Tuning a minibinder against a YbjN domain protein

An exposed phenylalanine on a helix marks this site on the target, a YbjN domain-containing protein from Comamonadaceae. Nearby lie a hydrophobic patch and a loop carrying two arginines. The binder is a 90-residue miniprotein. All structures and binding outcomes here are computed, and none comes from an assay.

Target sequence: MKPSTQDLITYLEQNDLKYAQRADNEDMVMLGFSTRRVSLSLLFVCEGRTVQLLCRLPFRAQHAQFNAVKDYFTHVNYLLKSGCFELDMRDGEMNMRSATFLSKERLSAEQAELLLLTVTHTVDEYISGLQDVLFRQETSSTAVNDNLAPLEAGVPPGVLVC

Starting binder: SQELANTIDNIKQLLNYVGLTLEGEGLPDSIALNRDYVEDKDPEIRKIVNDGLDEIEKLHKAGRPAAEMKAVIKESKAKLEKFLAENAGN

Co-folded model of the target and the binder:
Amino acid sequence: MKPSTQDLITYLEQNDLKYAQRADNEDMVMLGFSTRRVSLSLLFVCEGRTVQLLCRLPFRAQHAQFNAVKDYFTHVNYLLKSGCFELDMRDGEMNMRSATFLSKERLSAEQAELLLLTVTHTVDEYISGLQDVLFRQETSSTAVNDNLAPLEAGVPPGVLVC
Amino acid sequence: SQELANTIDNIKQLLNYVGLTLEGEGLPDSIALNRDYVEDKDPEIRKIVNDGLDEIEKLHKAGRPAAEMKAVIKESKAKLEKFLAENAGN
């Protein structure tokens, strides 16, 4: 088990967060995390000089939706200070991913907390727009209604909204 | 048809999402999304989904455990699968 995995587990236990290490890789740590709105599935991946956090989004895009999802993620990712939303083009799985870099292969409690809160807050902030892309069959006219301000919950003026 | 199968798959994902919001502030929005999505669908699909959502709202208002609402979700998904099996060209 890597030192950063032990540091992560220490952080999780100190904060009463339930977790499980993967059976096939003890350096991969799974947990459920509830925001104010939704329960999320998270995976920490601890490597020598990095810790990544992936939030598996609770939807899978159908092939016909791929272009709209790519457009939405491209817009959102441009706004993020760190991390990105991802679409797996093989099967429509979607994630939000971020990472932190380690000094001396150690993870501080502050790094773990920031990584956790940044990923979960970002998902919570942008998941409604993803739902609109996937399920509301929104046309240009619906997107225009959402554009009453230029554009739009969480985006700077002049940035197009999906 | 493939279109019906895709629609049922979407509805199952939306119902699963309701299950992820049962204990938080997202429940009204997740329910509204489901009702909006099925509004223009087959009347039987619309009935299955809205009946399940009505029961979930009732249980939630009554403060019932999340497990009871998850059971309603499971029942609704089973009814949708039966509808799909009966209408996808047996």

That phenylalanine, F135, meets binder residues N10, L14, L33 and Y37. The binder's first helix runs past target Q62 and sets Y17 against the hydrophobic patch, while the following loop reaches target R36.

We begin with G24V+D36E. Binder G24, in that loop, only grazes target R36 and R37, while D36, on helix 2, forms a salt bridge with target R136. Predicted binding is better than that of the starting design, and this mutant becomes the current lead. V24 rests against target R37 and V38, E36 keeps the salt bridge, and binder L20 gains contacts with target V38 and S39. The added packing is a plausible cause, though neither mutation is tested alone.

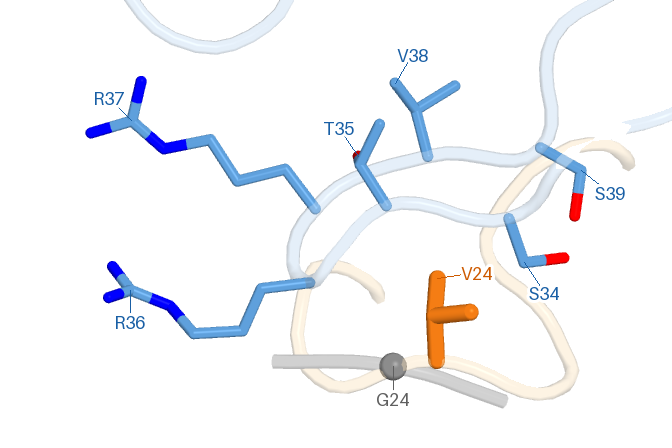
G24V beside target R36, R37 and V38, with the old side chain gray, the new one orange and target residues blue. Dashes in these pictures mark polar contacts in a single prediction; only those that persist from model to model count as bonds in the text.

In E25G+K41R, binder E25 starts out holding target R36 by packing, a salt bridge and a backbone hydrogen bond; K41 has no lasting contact. With these mutations, predicted affinity falls sharply. No reliable pose emerges. Glycine probably both removes the grip on the arginine and loosens the loop, though K41R may contribute.

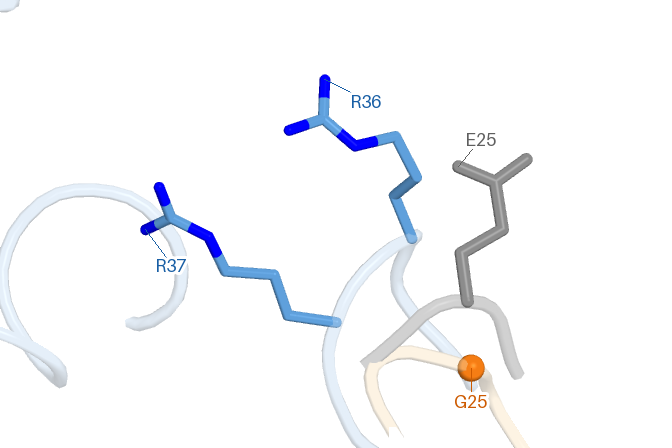
E25G near target R36 and R37, overlaid on the lead's pose.

N6Q+G26E alters binder N6, which touches target Q62, and G26, whose backbone pairs with that of target R36. Following the change, modelled binding is greatly reduced. Q6 keeps the old contacts, but E26 leans on target R37, and both binder 25 and 26 lose their backbone bonds to R36. I suspect a side chain at 26 displaces the loop.

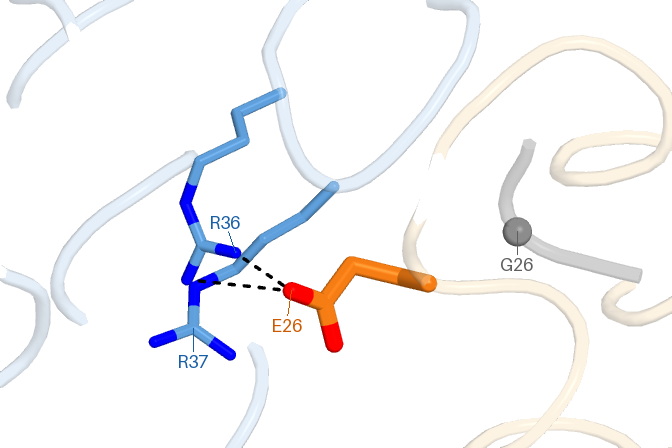
G26E with target R36 and R37.

L20Q+V24Q makes two greasy binder residues polar: L20 lies against target V38 and P58, and V24 against R37 and V38. This mutant's affinity is estimated to be lower than the current lead's. Q24 keeps its packing and adds a hydrogen bond to target S34, while Q20 still bonds to S39 but loses the leucine's packing. The new polar contacts apparently cannot repay that loss.

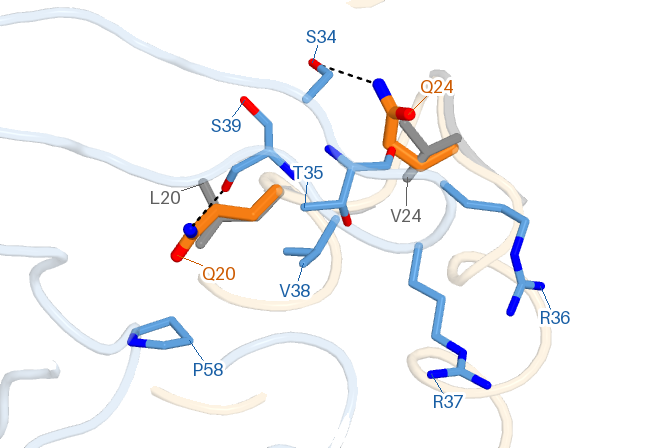
L20Q+V24Q with target S34 through S39 and P58.

N10W replaces a helix 1 asparagine that hydrogen-bonds to target Q62 and touches F135. Computed binding is worse than the current lead's. W10 retains both interactions and also reaches target Q65, so its own contacts do not explain the result. Binder T21 leaves target V38, perhaps because the bulky ring nudges the helix.

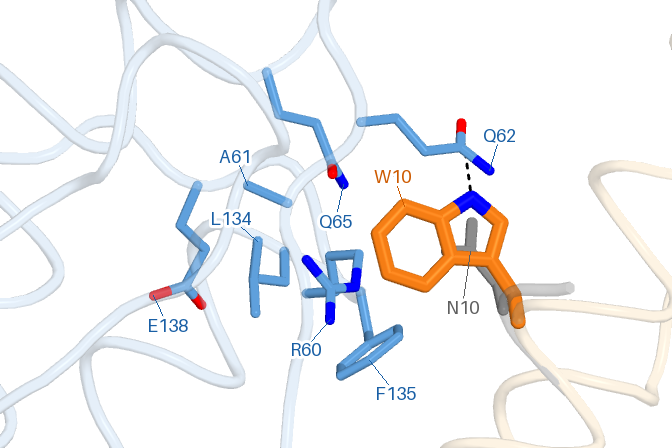
N10W among target Q62, Q65 and F135.

In Y17H+V24F, the original tyrosine contacts target V38, P58, F59 and I127 and hydrogen-bonds to Q131, while the valine sits on R37 and V38. Once the binder carries both mutations, its expected affinity drops steeply. It cannot be placed with confidence. Histidine may cover the patch poorly, phenylalanine may crowd the loop, or both.

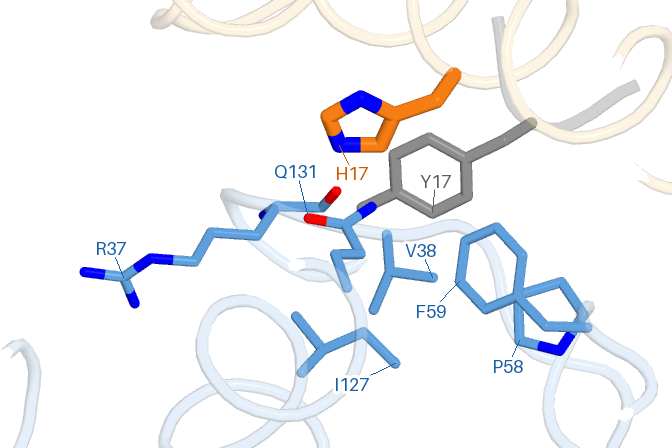
Y17H with target V38, P58, F59, I127 and Q131.

Q13E puts a charge on helix 1, where the glutamine touches target F59 and R60 and hydrogen-bonds to the R60 backbone. After this mutation, predicted binding is much weaker. The pose shifts: E13 lies against target P58 and F59, and binder N6 and N10 lose their bonds to Q62. The likely reason is that glutamate cannot donate a hydrogen bond to a backbone carbonyl, as an amide can.

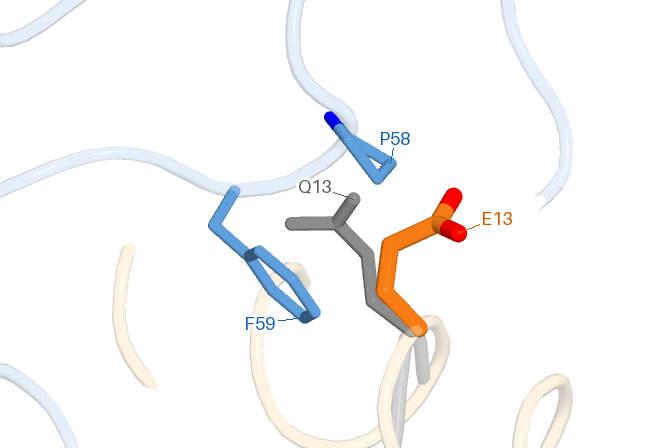
Q13E by target P58 and F59, with the old binder overlaid on the new pose.

V24A+E25R changes both the binder's valine on target R37 and V38 and its glutamate paired with R36. The estimated affinity is far below the current lead's. There is no dependable pose to inspect, but alanine offers less packing surface, and an arginine would presumably be repelled by the target's own.

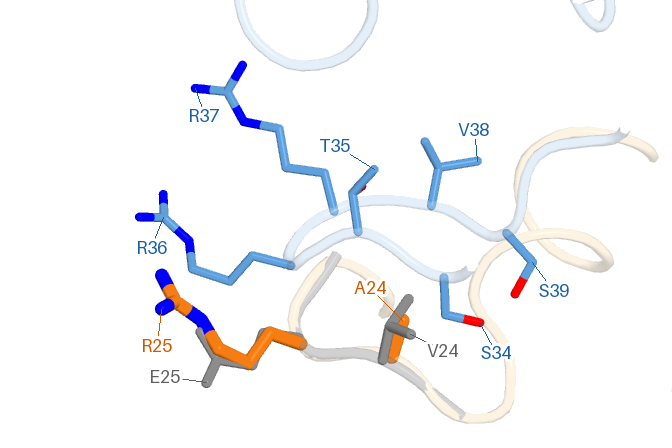
V24A+E25R along target S34 through S39, overlaid on the lead's pose.

N10L returns to the binder asparagine between target Q62 and F135. Binding is predicted to be better than the current lead's, and this mutant takes over, carrying G24V+D36E with it. L10 gives up the hydrogen bond and nestles against both target residues. A medium-sized hydrocarbon seems to suit the phenyl ring better than an amide does, without tryptophan's bulk.

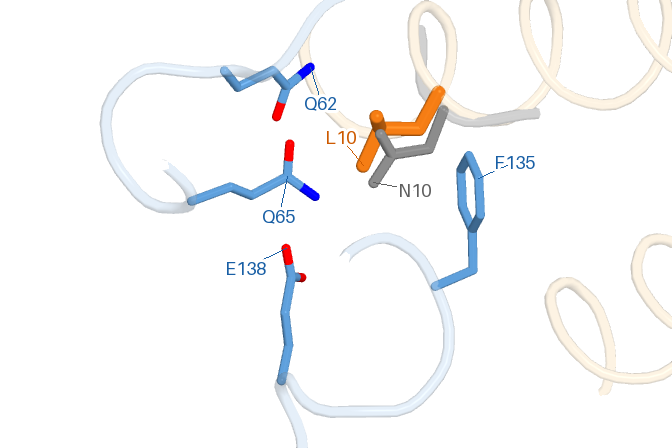
N10L with target Q62, Q65 and F135.

L10V shortens that leucine, which spans target Q62 and F135. With this trimming, modelled affinity falls a long way. V10 reaches only F135, and binder D9 loses its bond to Q62, as does G26 its bond to target R36. Hydrophobicity alone appears insufficient: valine has less reach, and its branched beta carbon is less comfortable in a helix.

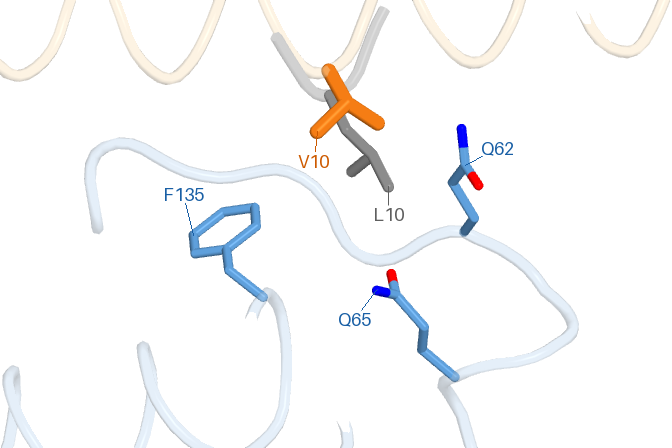
L10V with target Q62, Q65 and F135.

In D9K+V24D, binder D9 initially hydrogen-bonds to target Q62, and V24 lies along R36, R37 and V38. Following these mutations, computed binding is severely reduced. No convincing pose is found. Losing the Q62 bond or placing a charge against V38 could each be responsible.

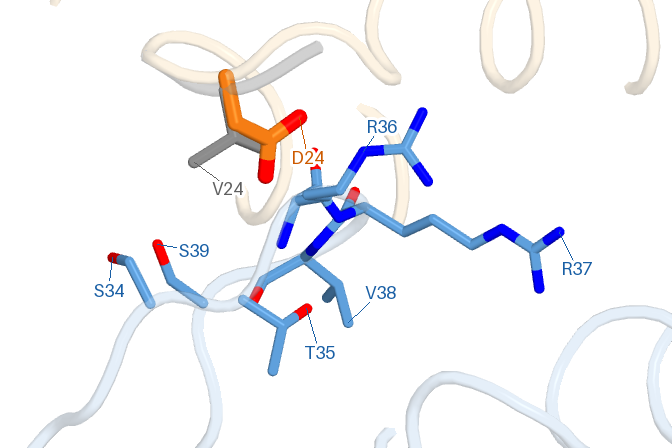
V24D along target S34 through S39, overlaid on the lead's pose.

V24D+E25W makes the same change at binder 24 and replaces the glutamate bridged to target R36. This mutant's affinity is estimated to be lower than the current lead's. D24 keeps the valine's contacts, and W25 lies against R36 with the backbone bond intact but no salt bridge. That loss may explain the decline. Aspartate at 24 can evidently be housed, which casts some suspicion on D9K in the previous mutant.

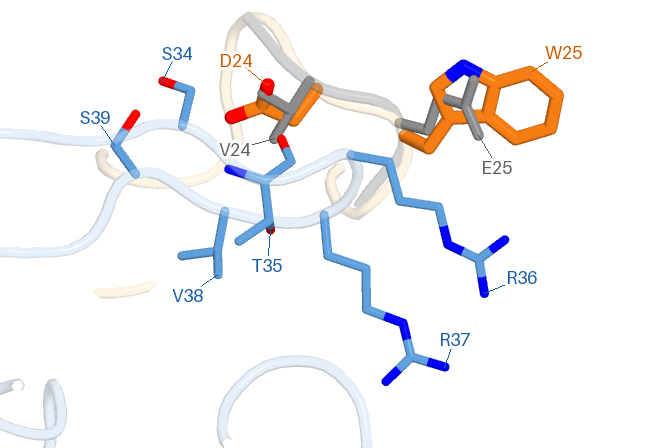
V24D+E25W with target R36, R37 and V38.

N6D+N50H changes binder N6, next to target Q62, and N50, on helix 3 with no regular target contact. Predicted binding is on par with the current lead's, and the lead stays. D6 keeps the same contacts and H50 makes none that persist. The bond at position 6 involves backbone, which may explain the tolerance.

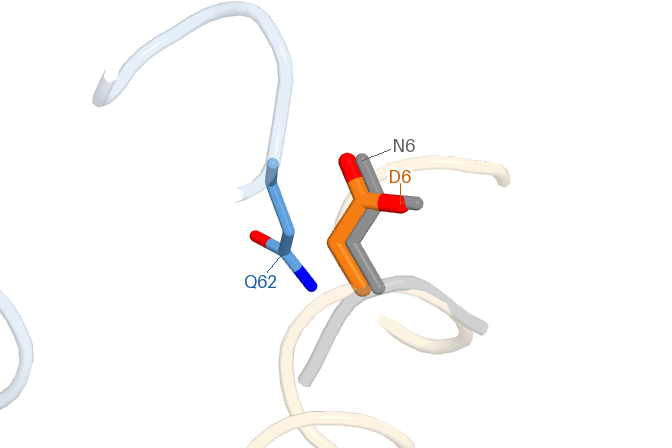
N6D beside target Q62.

V24T introduces a hydroxyl where the binder's valine meets target R36, R37 and V38. With this mutation, expected affinity holds steady, and the lead is kept. T24 still rests on R37 and V38 and bonds to the R37 backbone, while binder G26 loses its bond to target R36. The shapes are similar, and gain and loss may cancel.

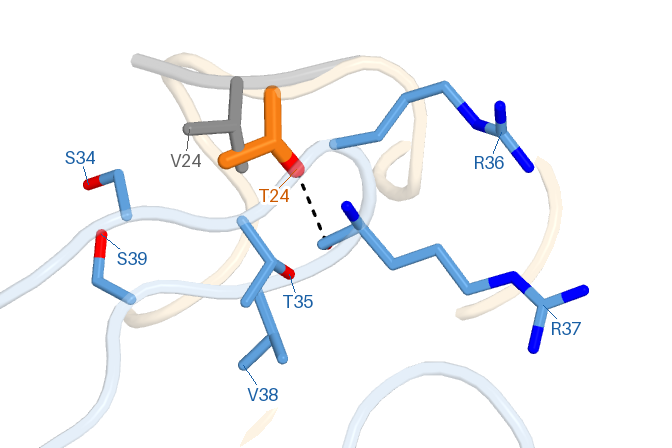
V24T with target R36, R37 and V38.

L10R+Q13F replaces the binder's leucine on target Q62 and F135 and its glutamine bonded to the R60 backbone. After both changes, modelled binding is greatly reduced. The pose is too uncertain to read, but phenylalanine cannot make that bond, and arginine brings charge and length to a spot that favors leucine.

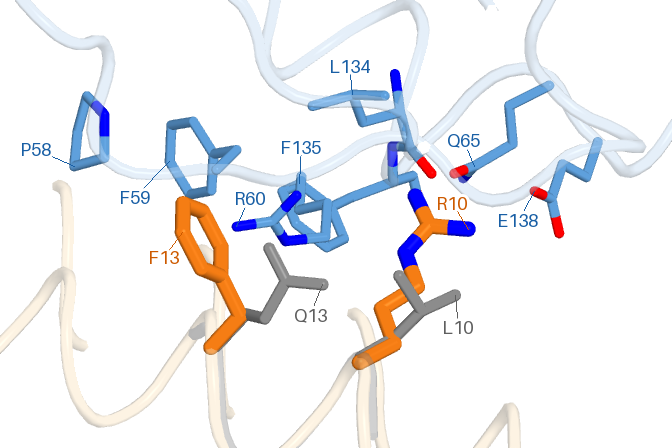
L10R+Q13F near target F59, R60 and F135, overlaid on the lead's pose.

The best design overall is N10L+G24V+D36E, which has a confidently modelled interface and is predicted to bind far better than the start.

Final binder: SQELANTIDLIKQLLNYVGLTLEVEGLPDSIALNREYVEDKDPEIRKIVNDGLDEIEKLHKAGRPAAEMKAVIKESKAKLEKFLAENAGN

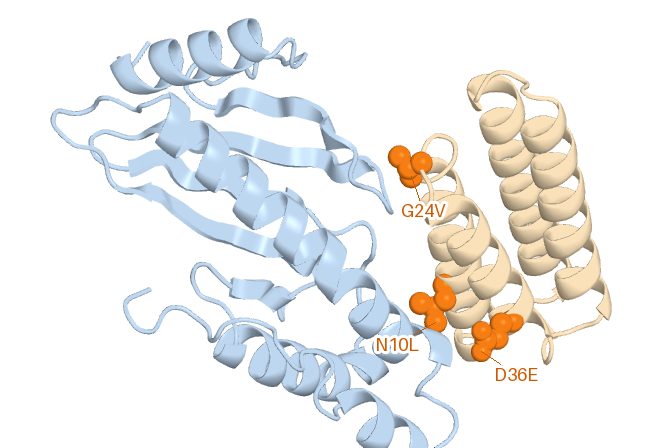
The final complex, with the target pale blue, the binder pale orange and side chains that differ from the start as orange spheres.

The predictions favor a binder that covers target F135 with nonpolar side chains: leucine at 10, supported by L14, L33 and Y37. Along helix 1 they favor glutamine at 13 for the target's R60 backbone and, judging from paired mutations, tyrosine at 17 and leucine at 20 over target V38 and P58. Facing the target's arginine loop, they favor valine or threonine at binder 24, glutamate at 25 and glycine at 26, while an acid at binder 36 meets target R136. Binder position 6 accepts asparagine or aspartate. The clearest things to avoid are valine or tryptophan at 10 and glutamate at 13. Less certainly, the predictions also discourage a polar residue at 20, glycine or a positive charge at 25, and a long side chain at 26.